Tuning a nanobody against ribosomal protein uL22

A glutamate on a loop of uL22, a protein of the large ribosomal subunit, is the most distinctive residue of this site: the starting nanobody meets it with arginines from CDR1 and CDR2 and with the backbone of CDR3. Every structure and binding effect described here is computed rather than measured.

Target sequence: MEAKAIGKYFRISAMKLRKVINLIREMSVSDALAILKVMPNKGARIAFKVIHSARANFKDVNREVSADGLVIKSICADEAPVLKRFLPRARGRADMMRKQNAHLTVVVALPAPEEKK

Starting nanobody: EVQLVESGGGLVQAGESLRLSCAASGSDISDRFVGWYRQPPGKQREGVAAILRAGFPVYAESVKGRFAISKANAKNTVYLQMNSLRPEDTAVYYCKVSIGFRLYWGQGTQVTVSS

Predicted complex (target, then binder):
Amino acid sequence: MEAKAIGKYFRISAMKLRKVINLIREMSVSDALAILKVMPNKGARIAFKVIHSARANFKDVNREVSADGLVIKSICADEAPVLKRFLPRARGRADMMRKQNAHLTVVVALPAPEEKK
Amino acid sequence: EVQLVESGGGLVQAGESLRLSCAASGSDISDRFVGWYRQPPGKQREGVAAILRAGFPVYAESVKGRFAISKANAKNTVYLQMNSLRPEDTAVYYCKVSIGFRLYWGQGTQVTVSS
């Protein structure tokens, strides 16, 4: 039982975002949110947002299950490609939209049940 | 199999200090999140302090400046130094580690602070 959230095109390098998510990898969702809330950097705010969304997605599907047991199963930052545009390039300028963007993918899950017997 | 064993609890008077230990076996916790939690009588378990990966400590507001968390990687052990104890610090204290998408808890150690 798991849920996923993806945040795309955050204005942060994938490397900077990885520094934050490596600190919280495999942590319980509740602990991660509490810690990220008090960290004073942009990467922490981004991670908080996407993890919070993954928890909300889990709760939407599993309304009677407590989210207190959720663990971060997977958290990955990837370099974002440039989005395909519907409009032609404006102004003909040589300025590339060279921006360091990242996608953040979070999967949250309940731990495997161990008191089955 | 991963096991956590807390020790160092006891009965103390307000203003005194205790040092809790969380010894881990079955897995190396040197590169892991390790947290201390407490459950006061009749209340839900709450976070107290934690060491993040890379050794960065975080504290609950109610214990900042009084408690200090540290790690002895050679002993696979995390410590919680509790200074200036107050009666409201009375609780069962637990340590927790997250490994391989599983949460492991210790059995807890009782801390009782009398006035």
């Amino acid at each position: 039982m798991e849920a996923k959230a993806i945040g795309k095109y955050f204005r942060i390098s994938a490397m900077k975002l990885r520094k934050v998510i490596n600190l919280i990898r495999e942590m319980s969702v509740s602990d991660a949110l509490a810690i990220l809330k008090v960290m004073p950097n942009k990467g922490a705010r981004i991670a908080f947002k996407v993890i919070h969304s993954a928890r909300a997605n889990f709760k939407d599907v599993n309304r009677e299950v407590s989210a207190d047991g959720l663990v971060i199963k997977s958290i990955c930052a990837d370099e974002a490609p440039v989005l395909k545009r519907f409009l032609p390039r404006a102004r003909g300028r040589a300025d590339m939209m060279r921006k360091q963007n990242a996608h953040l993918t979070v999967v949250v899950a309940l731990p495997a049940p161990e008191e089955k017997k | 199999e991963v096991q956590l064993v807390e020790s160092g609890g006891g009965l103390v008077q307000a203003g005194e200090s205790l040092r809790l230990s969380c010894a881990a076996s079955g897995s190396d916790i040197s590169d892991r999140f390790v947290g201390w939690y407490r459950q006061p009588p009749g209340k839900q378990r709450e976070g107290v302090a934690a060491i993040l990966r890379a050794g960065f400590p975080v504290y609950a507001e109610s214990v900042k400046g009084r408690f200090a968390i540290s790690k002895a990687n050679a002993k696979n052990t995390v410590y919680l130094q509790m200074n200036s104890l107050r009666p409201e610090d009375t609780a069962v204290y637990y340590c927790k580690v997250s490994i391989g998408f599983r949460l492991y808890w210790g059995q807890g150690t009782q801390v009782t602070v009398s006035s």

Numbering runs sequentially along each chain, without an antibody scheme. The glutamate is target E26. Nearby, target L23, M27 and I35 form a hydrophobic patch bordered by the acidic D31, while V71 and K73 lie on a strand against the binder's CDR3.

Step 1. The binder takes S30D in CDR1 and R102Y in CDR3. S30 has no steady target contact, and R102 only grazes target A112 and E114. The pair is predicted to weaken binding, so the starting design remains the baseline. The variant cannot be placed reliably on the target, and such light original contacts do not explain why.

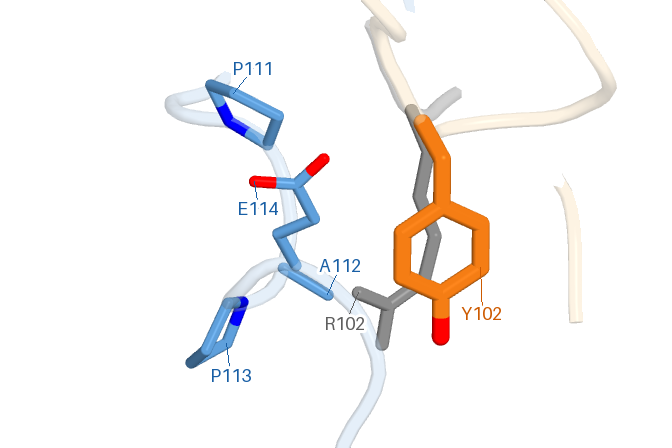
R102Y beside target P111, A112, P113 and E114, with the old side chain gray, the new one orange and target residues blue. Each close-up shows one of several predicted models, with close polar atoms joined by dashes; the text goes by what most predictions agree on, which may be fewer bonds.

Step 2. R32K changes the CDR1 arginine that forms a salt bridge with target E26. In CDR3, S98F replaces a serine that brushes target E26, M27 and S28, and F101L replaces a ring resting on target K73. This variant is predicted to bind worse and is dropped. Its binding geometry is uncertain. Lysine may reach E26 less well, or phenylalanine may crowd the loop, but the effects cannot be separated.

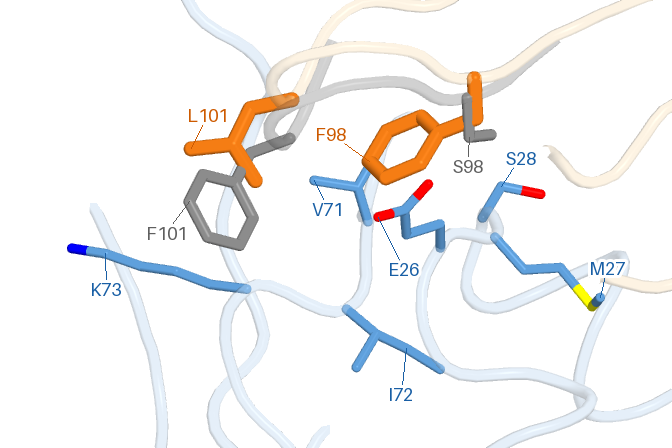
F101L and S98F, with target E26 to S28 and V71 to K73.

Step 3. F33I alters a CDR1 ring lying against target M27, D31 and I35, and L52A shortens a CDR2 leucine on target L23 and I35. With them comes K96R, at a CDR3 lysine that hydrogen-bonds to target S28 and pairs with D31. Binding is predicted to weaken, and the baseline stands. No dependable complex emerges. Less cover over the hydrophobic patch is a plausible cause, though the bulkier arginine may also fit poorly.

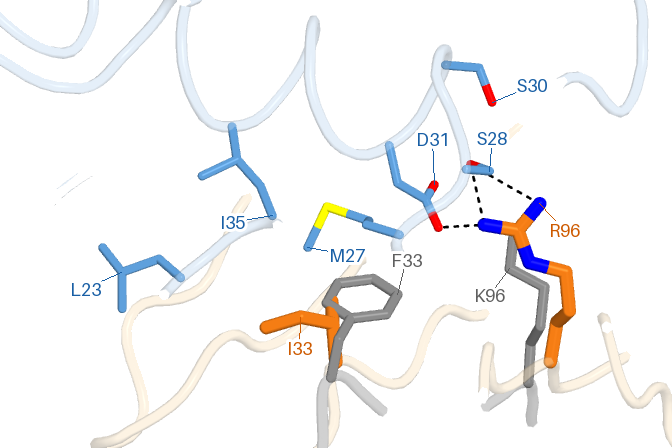
F33I and K96R near target L23, M27, S28, D31 and I35.

Step 4. S98A, F101L and L103Q all fall in CDR3, where S98 skims the target's E26 loop, F101 leans on target K73 and L103 lies against target V71. The variant is predicted to bind more tightly and becomes the baseline. A98 just brushes E26, L101 keeps the K73 contact, and Q103 trades V71 for a hydrogen bond to the E26 backbone. An amide suits exposed main chain in a way leucine cannot, which may explain the gain, although no mutation is isolated.

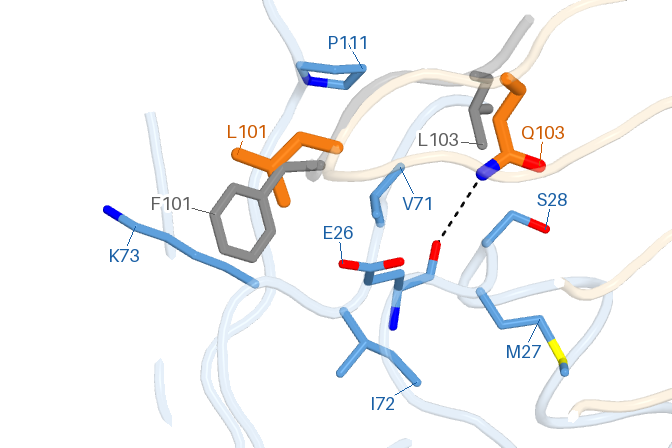
F101L and L103Q among target E26, V71, K73 and P111.

Step 5. R53D reverses the charge of a CDR2 arginine that touches target L23 and pairs with E26. K96Y replaces the partner of target D31, and L101E replaces the leucine on target K73. Together they are predicted to weaken binding greatly, and none is kept. The new contacts cannot be read with confidence. Aspartate would probably repel E26, and tyrosine offers D31 no positive charge.

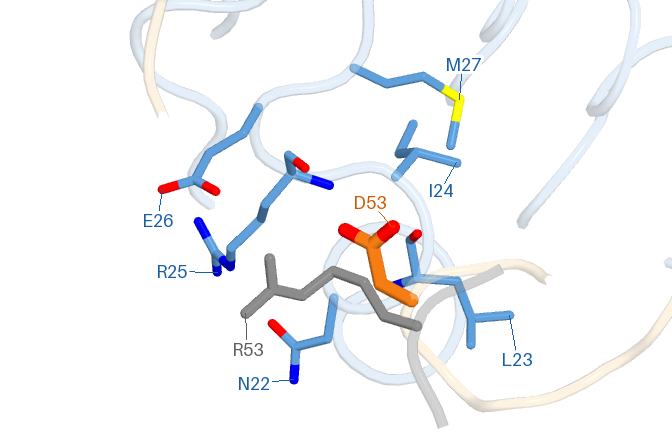
R53D laid onto the earlier design's pose, with target N22 to M27.

Step 6. A54G and F56L lie in CDR2, where A54 lightly touches target L23 and F56 makes no lasting contact. The result is predicted to bind better, and both mutations carry forward. G54 has no steady partner, while L56 now grazes L23. Over in CDR3, R102 gains a hydrogen bond to the backbone of target A112. The local contacts explain little, so the benefit may come from a small change in how the nanobody sits.

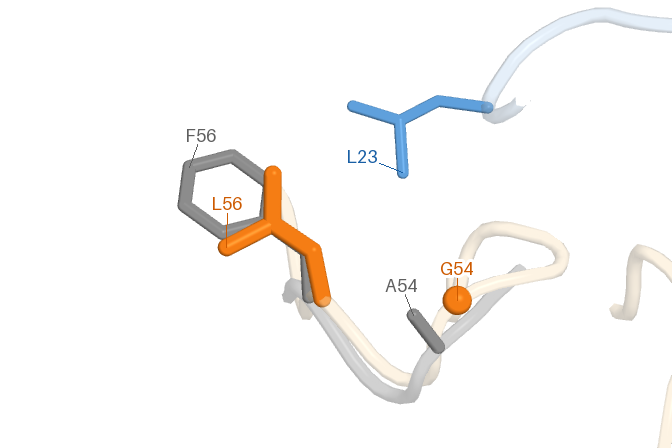
F56L and A54G next to target L23.

Step 7. F33V replaces the binder's ring on target M27, and L101I changes the leucine against target K73. This pair is predicted to bind far more weakly and is set aside. There is no trustworthy pose to inspect. Valine may be too short to reach M27, and both new side chains branch close to the backbone, which could disturb packing.

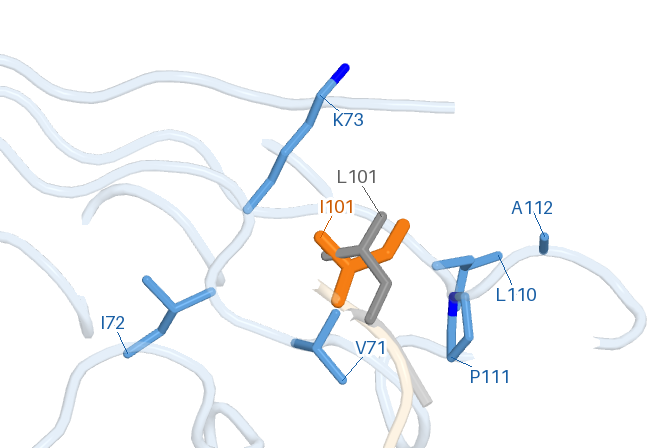
L101I with target V71 to K73 and L110 to A112.

Step 8. F33M again changes the ring on target M27, while R53Q replaces the arginine that now lies along target R25 and pairs with E26. Binding is predicted to be much weaker, leaving the baseline unchanged. The variant's placement is unresolved. Glutamine can hydrogen-bond but cannot form a salt bridge, and flexible methionine may be a poor substitute for a flat ring.

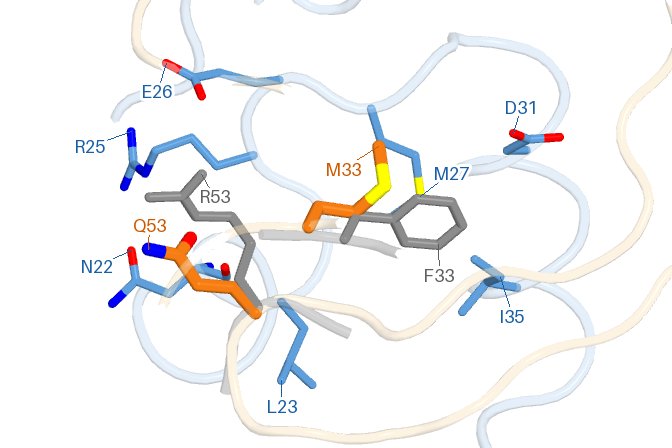
R53Q and F33M near target L23, R25, E26, M27 and I35.

Step 9. R53P, G100N and R102E come together. Binder R53 contacts target R25 and E26, the G100 backbone hydrogen-bonds to E26, and R102 bonds to the target's A112 backbone while resting on E114. The variant is predicted to bind far worse and is discarded. Without a reliable complex the cause is open, but proline removes a salt bridge and restricts the backbone, asparagine adds bulk, and glutamate brings like charge toward E114.

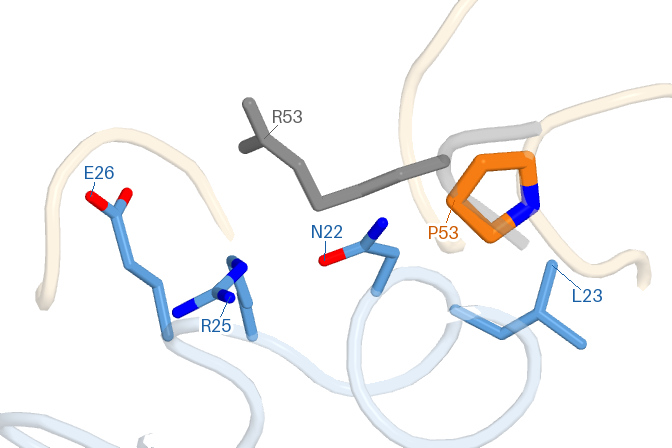
R53P facing target N22, L23, R25 and E26.

Step 10. V58F enlarges a CDR2 valine on target I35, K96E reverses the charge opposite target D31, and G100Y replaces the glycine bonded to target E26. The combination is predicted to weaken binding sharply, so the baseline holds. No convincing arrangement is found. Repulsion from D31 is a likely contributor, and either new ring could be too large for its space.

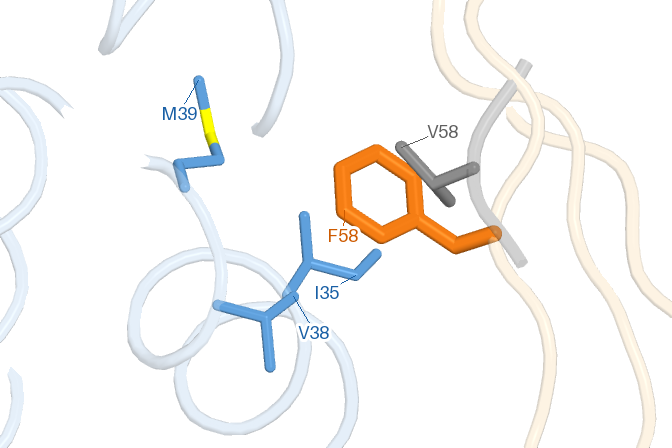
V58F alongside target I35, V38 and M39.

Step 11. R53N and G54S change neighbours in CDR2, the arginine engaging target R25 and E26 and the glycine touching nothing consistently. This design is predicted to bind much more weakly and is not retained. Its contacts are uncertain. Position 54 has already accommodated alanine, so suspicion falls mainly on the lost arginine, as asparagine has neither its reach nor its charge.

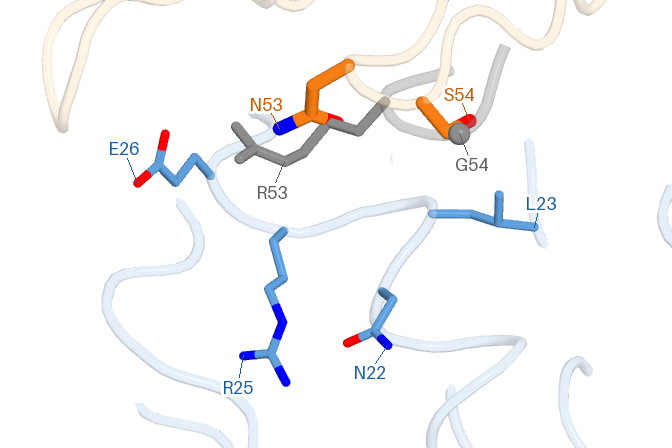
R53N and G54S with target N22, L23, R25 and E26.

Step 12. D28S changes a binder CDR1 residue with no steady contact, and R102Y replaces the arginine on target E114 and the A112 backbone. The pair is predicted to strengthen binding and gives a new baseline. Binder S28 stays out of the interface. Y102 keeps the A112 hydrogen bond and lies against target P111 as well as E114, while binder Y104 gains packing and a hydrogen bond with E114. Aromatic rings sit well on proline, which probably helps. R102Y was also part of the loss in step 1, so its companion mutation or the intervening changes appear to matter.

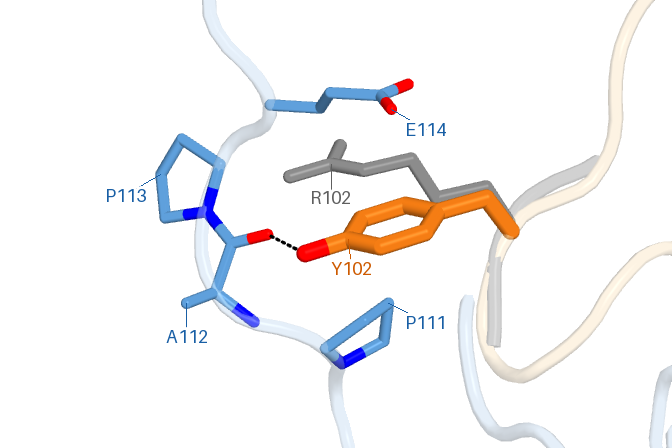
R102Y beside target P111, A112, P113 and E114.

Step 13. G100A adds a methyl to the CDR3 glycine whose backbone bonds to target E26, and Q103L restores leucine where glutamine bonds to the E26 backbone. The variant is predicted to bind far worse and is dropped. It finds no well-defined position on the target. Leucine cannot make the glutamine's hydrogen bond, and alanine may crowd the loop or resist a turn that glycine allows.

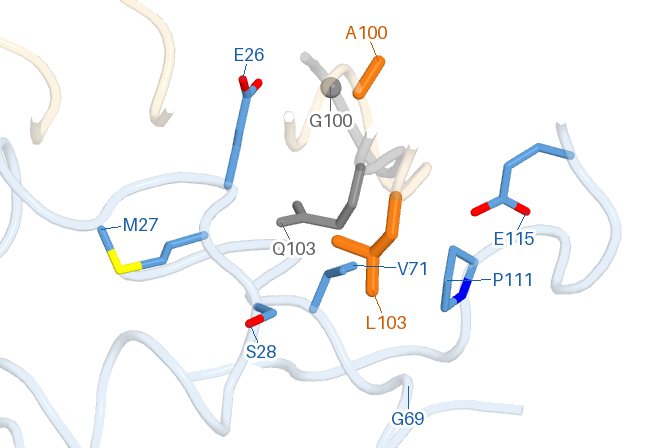
Q103L and G100A near target E26, M27, S28, V71 and P111.

Step 14. K96N replaces the lysine paired with target D31, and Y104R replaces the CDR3 tyrosine that contacts and hydrogen-bonds to target E114. Binding is predicted to weaken greatly, and neither mutation stays. The geometry is again doubtful. Arginine might in principle pair with E114, but any such benefit seems outweighed by losing the ring, the D31 salt bridge or both.

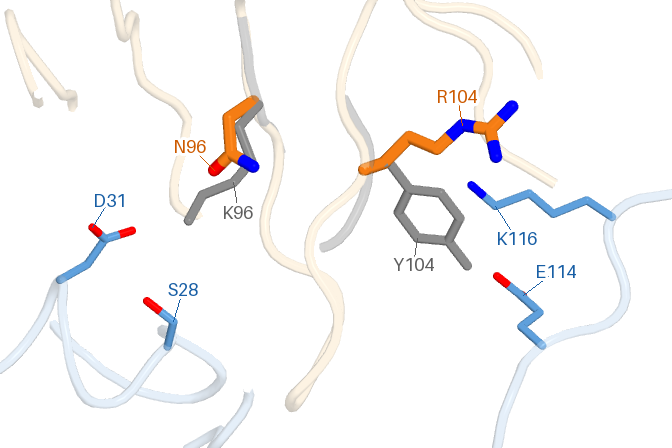
Y104R and K96N laid onto the earlier design's pose, with target S28, D31, E114 and K116.

Step 15. L56F restores phenylalanine where the binder skims target L23, and Y102F removes the hydroxyl from the tyrosine contacting target P111, A112 and E114. The pair is predicted to bind far more weakly, so the baseline stands. F56 still only grazes L23. F102 stays on P111 but loses both the A112 hydrogen bond and the E114 contact. That points to the hydroxyl, although undoing part of step 6 may also contribute.

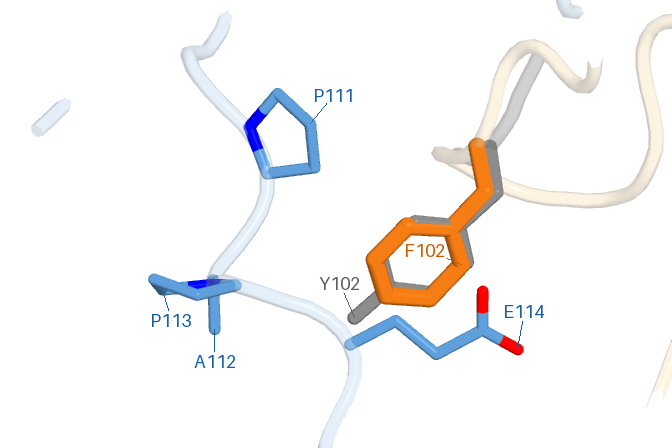
Y102F with target P111, A112, P113 and E114.

Step 16. K96L puts a hydrocarbon in place of the lysine paired with target D31, and L101G removes the side chain lying on target K73 and P111. This variant is predicted to bind much worse and is not kept. It yields no reliable complex. Presumably D31 is left without its countercharge, while glycine opens a gap and loosens CDR3.

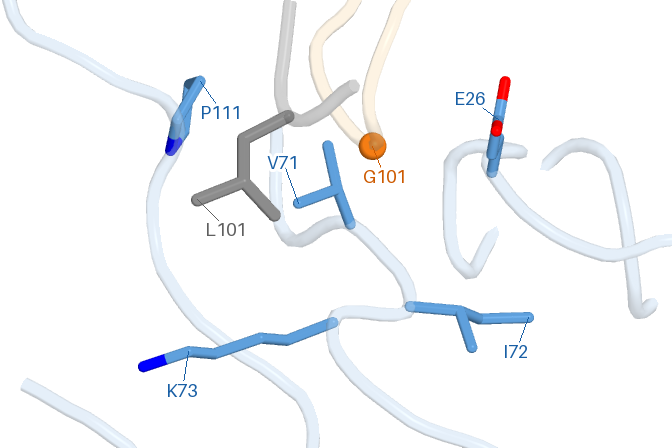
L101G near target E26, V71, I72, K73 and P111.

The best design is the baseline from step 12, carrying D28S, A54G, F56L, S98A, F101L, R102Y and L103Q. It is predicted to bind far better than the starting nanobody, with moderate confidence in the modelled interface.

Final nanobody: EVQLVESGGGLVQAGESLRLSCAASGSSISDRFVGWYRQPPGKQREGVAAILRGGLPVYAESVKGRFAISKANAKNTVYLQMNSLRPEDTAVYYCKVAIGLYQYWGQGTQVTVSS

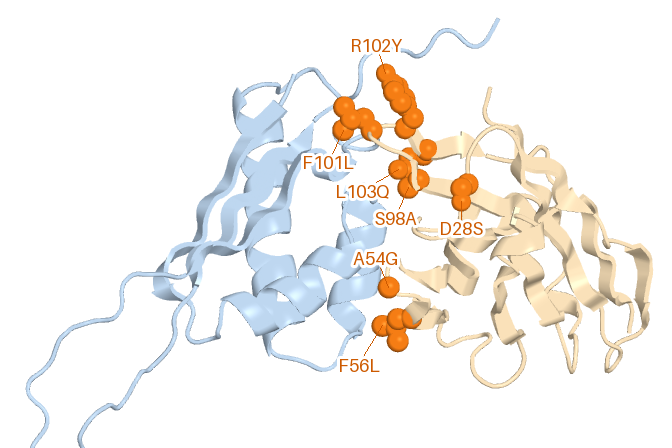
The final complex, with the target pale blue, the binder pale orange and side chains that differ from the start as orange spheres.

The predictions favor a binder that answers the target's acids with positive charge: R32 and R53 at target E26, and K96 at target D31, supported by a hydrogen bond from framework Y37. They also favor hydrogen bonds to E26 from the backbone of a glycine at binder position 100 and from a glutamine at 103. Hydrophobic F33, L52 and V58 cover the target's L23, M27 and I35, and leucine at 101 spans target K73 and P111. Along the target loop from P111 to E114, tyrosines at binder positions 102 and 104 supply both packing and hydrogen bonds.

The predictions argue against neutralizing or reversing the binder's charge at 53 or 96, giving up the ring at 33, adding a side chain at 100 or removing the hydroxyl at 102. Each of these changes came with other mutations, so the warnings are inferences, best supported where different substitutions repeatedly accompany a predicted loss.